# Designing a helical minibinder against TsaE

How does a small protein grip a surface that mixes aromatic rings with many charges? Rings offer packing, but charged groups give up water readily only for a well-placed partner. This site on TsaE, a bacterial tRNA threonylcarbamoyladenosine biosynthesis protein, poses both problems.

Target: MANGLTYQRTTSTPEATKQLASTLAPYLHPGDVVVLDGDLGAGKTQFVQGVAAALGVRTPVTSPTFNILLEYGEGRIPVYHYDLYRLDDRFQLEDIDYYSAIDGDGDGVAFVEWAEKFPEDMPYDYLELTVTVEAEGARRIVAHSYGARSRQLLCVWANDSKSRLGKCQL

Starting binder, 74 residues: MSREEARRERAARFFEARRFMREMLRTGRTPDGRPFDFDEEFAIYANLLVGLLDPEDYEVLRRSLEKLRARYLA

Predicted structure:
């Protein structure tokens, strides 16, 4: 209970949401895992677009709902973008190298949409971002850390004045 | 212990075992320097985790590690 950090911010436009996402990119390390929660159309893939662009990905980032996994290798670190919505059996997760992406030892950053579909297969150390619609174009982003690395990640991100998440002392 | 706390404890054990097994796969050695044998070491971790993981969890763990092992051998 006393091990996680939580911050939140409301953004007024899709551009502001992508700008917020871009401020996370400098602090991402290989092995980081970001779980994205939110309803269909809430802006989860837009958030990934903002991070990926800031990492140097020039390939258009699209929703991985049909592909399950899309990989982008051209930026500072690889981006692995998962959407687990279409899976219905936890044994399918190994077909897409899921555990290698979420075990903290990967070579890039994993973004996982619909991770809660498999609650028994959640990462141990991850940053959880919940994106909800507040109004037309506006989003509320709640960030919660699980585990020691992601707590540090969220803290340094919150201390970046451009994130406007708040202040953090570990 | 709440259900969420139990899931977190289970995840900690699962990924700890996976992390140690992955390191042994990478180095070819146990932490005490013995030659690594996958079936022996996996059996040791499965026994240490009795009662902490469900049977499906052991199967998931084994399959993911075998896939990783195959990748290292390729």
């Amino acid at each position: 209970m006393a091990n996680g950090l939580t911050y939140q911010r409301t953004t007024s436009t899709p551009e502001a949401t992508k700008q917020l996402a871009s401020t996370l990119a400098p602090y991402l390390h290989p092995g980081d895992v970001v779980v994205l929660d939110g309803d269909l159309g809430a802006g989860k893939t837009q958030f990934v677009q903002g991070v990926a662009a800031a990492l140097g990905v020039r390939t258009p980032v699209t929703s991985p709902t049909f592909n399950i996994l899309l990989e982008y290798g051209e930026g500072r670190i690889p981006v692995y973008h998962y959407d687990l919505y279409r899976l219905d059996d936890r044994f399918q997760l190994e077909d897409i190298d899921y555990y290698s992406a979420i075990d903290g030892d990967g070579d890039g950053v994993a973004f996982v949409e619909w991770a809660e579909k498999f609650p028994e297969d959640m990462p141990y150390d991850y940053l959880e971002l919940t994106v909800t619609v507040e109004a037309e174009g506006a989003r509320r982003i709640v960030a919660h850390s699980y585990g020691a690395r992601s707590r540090q990640l969220l803290c340094v991100w919150a201390n970046d004045s451009k994130s406007r998440l708040g202040k953090c002392q570990l | 212990m709440s259900r969420e706390e139990a899931r977190r404890e289970r995840a900690a054990r699962f990924f700890e075992a996976r992390r140690f097994m992955r390191e042994m796969l990478r180095t070819g050695r146990t932490p005490d320097g013995r030659p690594f044998d996958f079936d022996e070491e996996f059996a040791i971790y499965a026994n240490l985790l009795v009662g902490l993981l469900d049977p499906e969890d052991y199967e998931v763990l084994r399959r993911s590690l075998e896939k990783l092992r195959a990748r290292y051998l390729a």

The binder's helix 1 lies along the target's Y124, Y99 and D103, while helix 3 faces R90, F91, E94 and D97. All structures and outcomes here are computed, not measured. Each trial mutates the binder and compares it with the reference, the best design so far.

## Trial 1: R7K and R10N

In helix 1, R7 packs on the target's P119, and R10 sits near the like-charged target R90. The variant is predicted to be a weaker binder than the reference. Neither new residue holds a steady contact, so lost packing may outweigh any relief from repulsion.

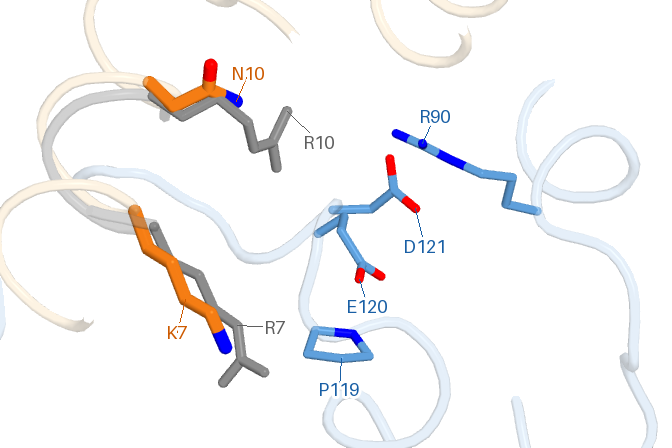
R7K and R10N near target R90, P119 and E120, with old side chains gray, new ones orange and target residues blue. In every panel, a dashed line is a polar contact in that particular model; the text follows the consensus of the predictions, so the two can differ.

## Trial 2: S2R, F15A and K67R

Loop residue S2 has no steady contact, while F15 packs against the target's Y99, I102, D103 and P123. K67 hydrogen-bonds to the target's E94 and D95 backbone and pairs with D97. The variant is expected to bind far less avidly. No reliable pose emerges; removing F15's ring is a plausible, unisolated cause.

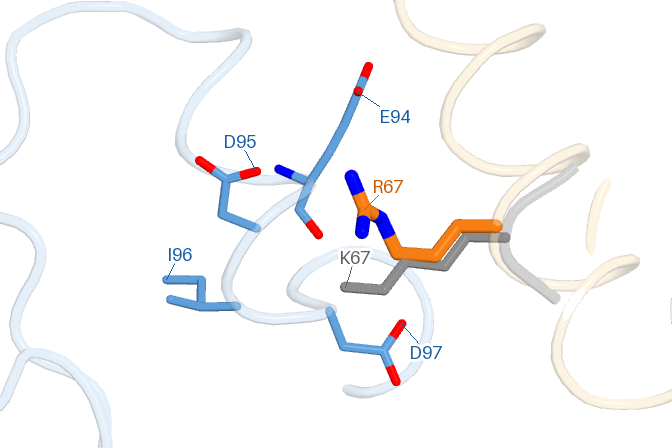
K67R beside target E94, D95 and D97.

## Trial 3: R22Y and E59Y

R22 in helix 1 forms a salt bridge with the target's D103, and E59 in helix 3 rests on the target's F91. Together these mutations greatly weaken predicted binding. The model cannot place the variant confidently, but tyrosine at 22 gives up the charge that complements D103.

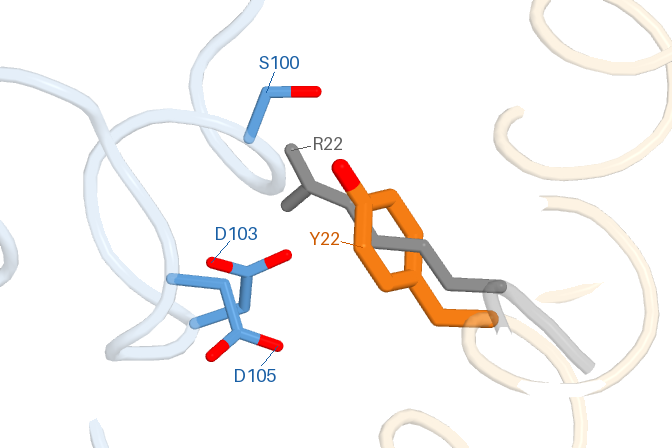
R22Y overlaid on the reference pose, near target S100, D103 and D105.

## Trial 4: V60R and K67R

In helix 3, V60 nestles against the target's R90, F91 and Y99, while K67 bridges to D97. The pair is predicted to be highly unfavorable for binding. The pose is uncertain, though arginine seems ill suited to a compact nonpolar spot beside the target's own arginine.

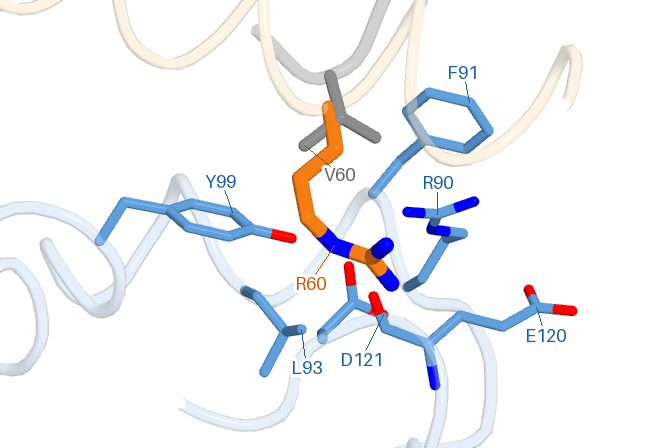
V60R overlaid on the reference pose, near target R90, F91 and Y99.

## Trial 5: R7W and A11L

R7 touches the target's P119, and A11, a turn along, touches Y124. The model makes this variant a much weaker binder. It finds no dependable pose, so crowding by the bulkier side chains is only a conjecture.

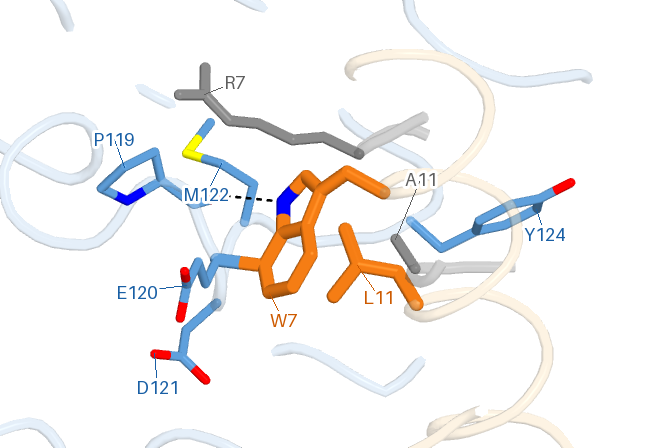
R7W and A11L near target P119, E120 and Y124.

## Trial 6: F14L and R63K

F14 in helix 1 packs on the target's Y99, and R63 in helix 3 on F91. The variant is expected to bind less avidly than the reference. L14 loses steady contact, K63 moves to the target's E94, and F15 trades Y99, I102 and P123 for Y124. Looser aromatic packing probably contributes.

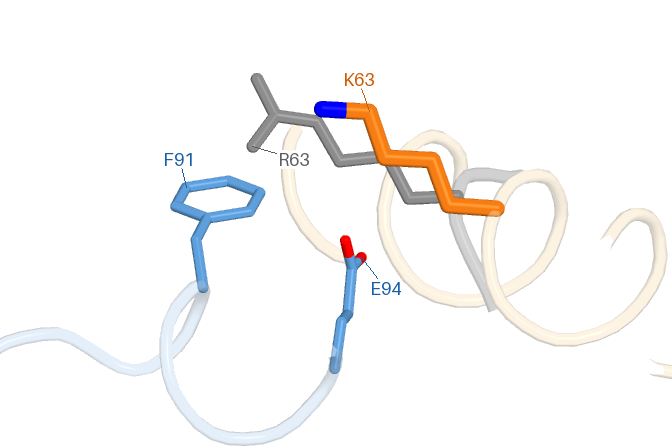
R63K beside target F91 and E94.

## Trial 7: R8A, A11R and F15R

R8 hydrogen-bonds to the target's Y124 backbone and packs on Y124 and Y146. A11 also meets Y124, and F15 sits among the target's Y99, I102 and P123. These mutations sharply weaken modelled binding. No trustworthy pose remains, perhaps because charges replace nonpolar contacts while R8's anchor disappears.

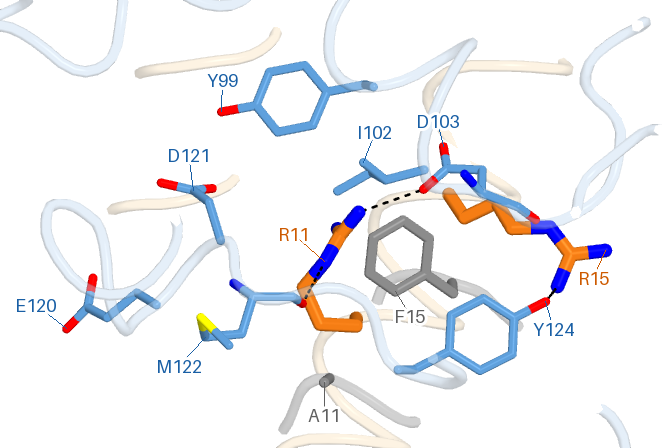
A11R and F15R near target Y99, I102 and Y124.

## Trial 8: R7A, F14L and R18Y

R7 touches the target's P119 and F14 its Y99. R18 packs on Y99, hydrogen-bonds to S100 and pairs with D103. The combination is predicted to be very unfavorable. With three contact residues changed and no secure pose, the cause cannot be singled out.

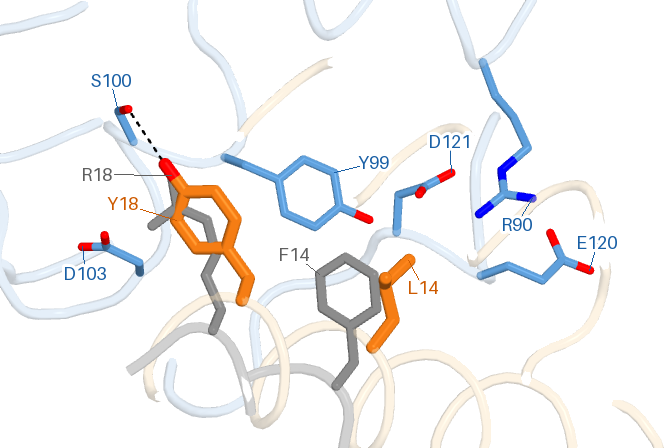
F14L and R18Y near target Y99, S100 and D103.

## Trial 9: R18H

This mutation changes only the helix 1 arginine that meets the target's Y99, S100 and D103. The variant is predicted to be a much stronger binder and becomes the reference. H18 packs on all three and hydrogen-bonds to D103, while the binder's R7 and R10 gain salt bridges to the target's E120. A compact polar ring may let the helix seat better, even without the old salt bridge.

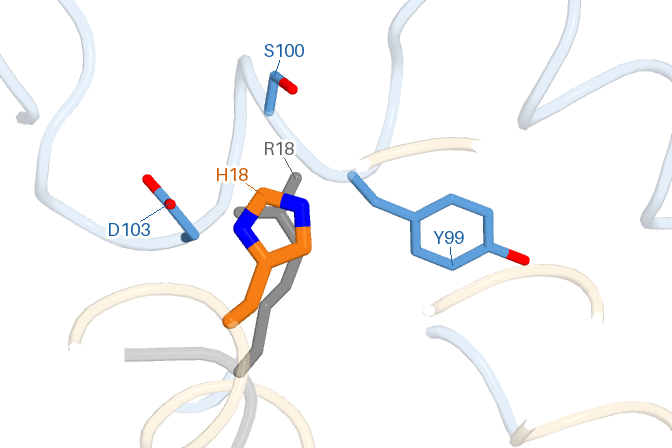
R18H beside target Y99, S100 and D103.

## Trial 10: A12Q and D54G

A12 packs on the target's Y124, and loop residue D54 only grazes R90. The variant is predicted to bind more avidly, and both mutations carry forward. Q12 still meets Y124, and G54 has no steady contact. A longer side chain or a more flexible loop could help, but the contacts do not settle which.

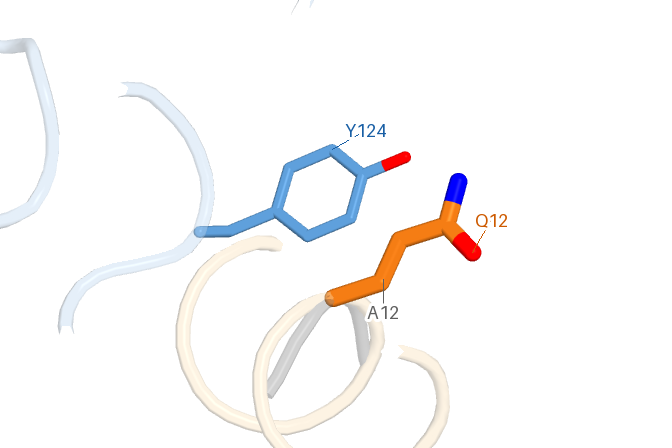
A12Q beside target Y124.

## Trial 11: H18M and L68S

H18 hydrogen-bonds to the target's D103, while L68 in helix 3 brushes S100. The pair greatly weakens predicted binding. M18 touches only Y99, S68 has no steady contact, and the binder's R7 and R22 lose bonds to E120 and S100. Methionine's inability to replace the hydrogen bond probably matters.

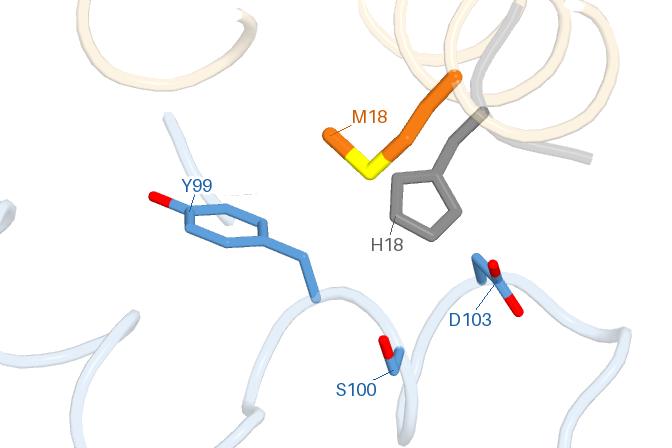
H18M beside target Y99, S100 and D103.

## Trial 12: Q12L and K67L

Q12 rests on the target's Y124. K67 now bonds to the target's E94 backbone and pairs with E94 and D97. These mutations are computed to be strongly unfavorable. The leucines keep packing on Y124 and E94, but the lysine's salt bridges vanish, as do those from R7 and R10 to E120. Packing seems a poor substitute for charge pairing.

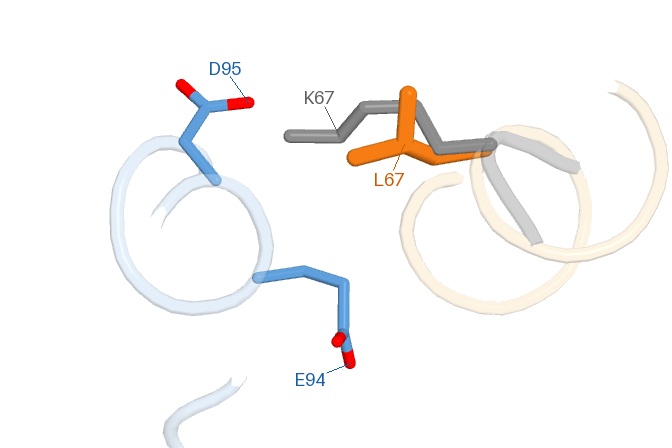
K67L near target E94 and D95, with the old binder overlaid on the new pose.

## Trial 13: D32E, E59Y and R71K

Loop residue D32 has no steady contact. In helix 3, E59 packs on the target's F91 and R71 pairs with D97. The variant is modelled as the stronger binder and becomes the reference. Y59 packs on F91, E32 and K71 hold no steady contact, and the binder's S64 and L68 gain contacts with E94 and S100. Ring-on-ring packing may help, though it is not isolated. E59Y also appeared in trial 3, which now casts suspicion on R22Y.

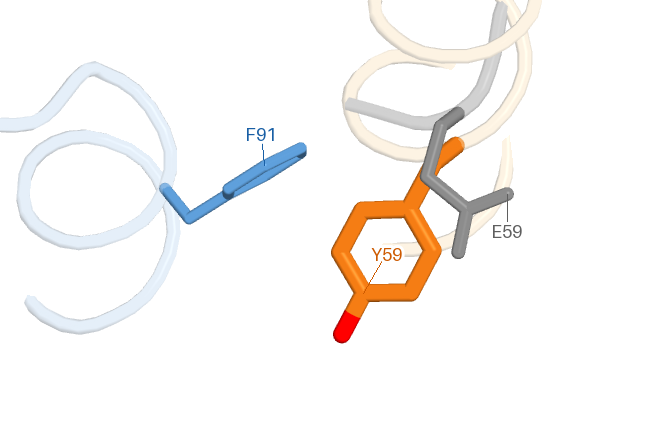
E59Y beside target F91.

## Trial 14: F15H and R19K

F15 packs on the target's Y99, I102, D103 and P123. R19, a turn along, bonds to the D103 backbone and lies against G104 and D105. The variant is expected to bind far less avidly. H15 only skims D103 and Y124, and K19 loses steady contact. Both conservative-looking swaps apparently sacrifice fit.

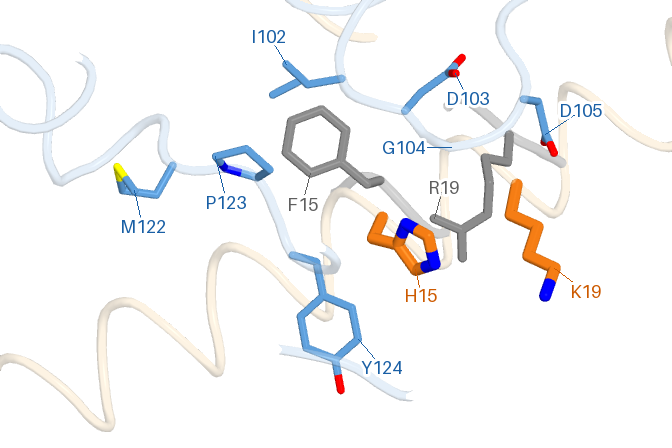
F15H and R19K near target I102, D103, D105 and P123.

## Trial 15: H18R and R19L

H18 and R19 both hydrogen-bond to the target's D103. Mutating them markedly weakens predicted binding. R18 recovers its salt bridge, but L19 has no steady contact and R7 leaves the target's E120. Consistent with trial 9, an extra salt bridge need not improve the whole interface.

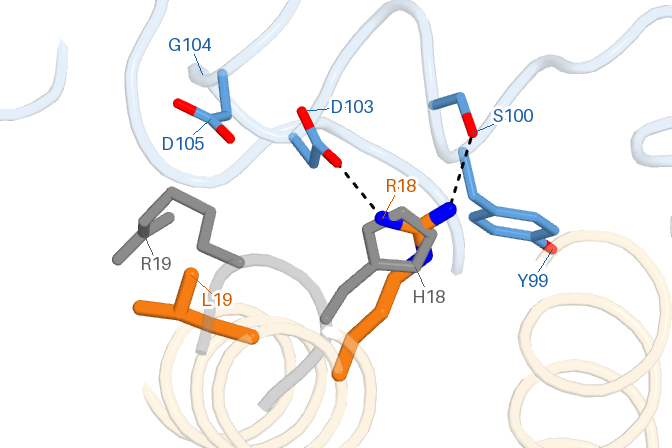
H18R and R19L near target S100, D103 and D105.

## Trial 16: R22A

R22 bonds to the target's S100 backbone, pairs with D103 and packs on D105. R22A is predicted to be highly unfavorable. Alanine makes no steady contact, and helix 3 loses contacts with E94 and S100. This single mutation suggests that R22 helps position the whole binder.

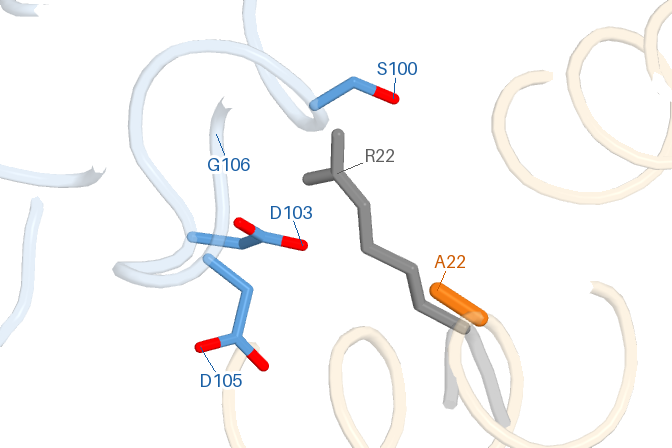
R22A near target S100, D103 and D105.

## The resulting design

The best design, from trial 13, carries A12Q, R18H, D32E, D54G, E59Y and R71K. It has a confidently modelled interface and is predicted to bind far more strongly than the start.

Final binder: MSREEARRERAQRFFEAHRFMREMLRTGRTPEGRPFDFDEEFAIYANLLVGLLGPEDYYVLRRSLEKLRAKYLA

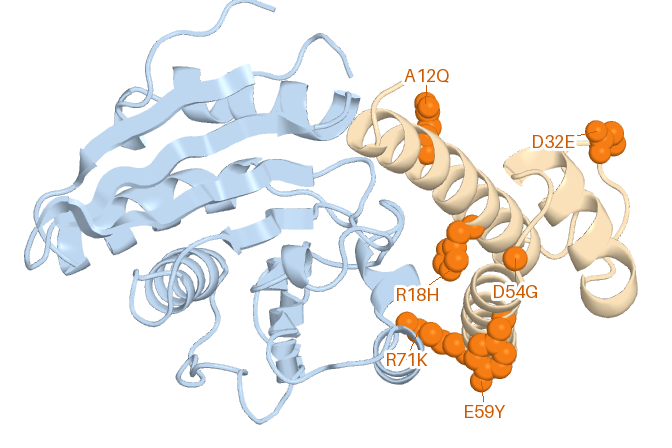
The final complex, with the target pale blue, the binder pale orange and mutated side chains as orange spheres.

## What this target wants

The predictions favor a nonpolar core bordered by well-placed polar groups. Single mutations give the clearest evidence: histidine over arginine at binder position 18, and arginine over alanine at 22, both facing the target's S100 and D103.

Combined mutations and modelled contacts suggest the rest. The binder's F14, F15 and compact V60 cover the target's Y99, with Y59 on F91 and small A11 beside Q12 on Y124. Around them, binder R7 meets E120, R8 holds the Y124 backbone, R19 holds the D103 loop, K67 pairs with E94 and D97, and E56 and D57 pair with R90.

The predictions discourage shrinking the phenylalanines, putting bulk or charge at 11 or 60, replacing polar anchors with nonpolar residues, and assuming that lysine and arginine are interchangeable.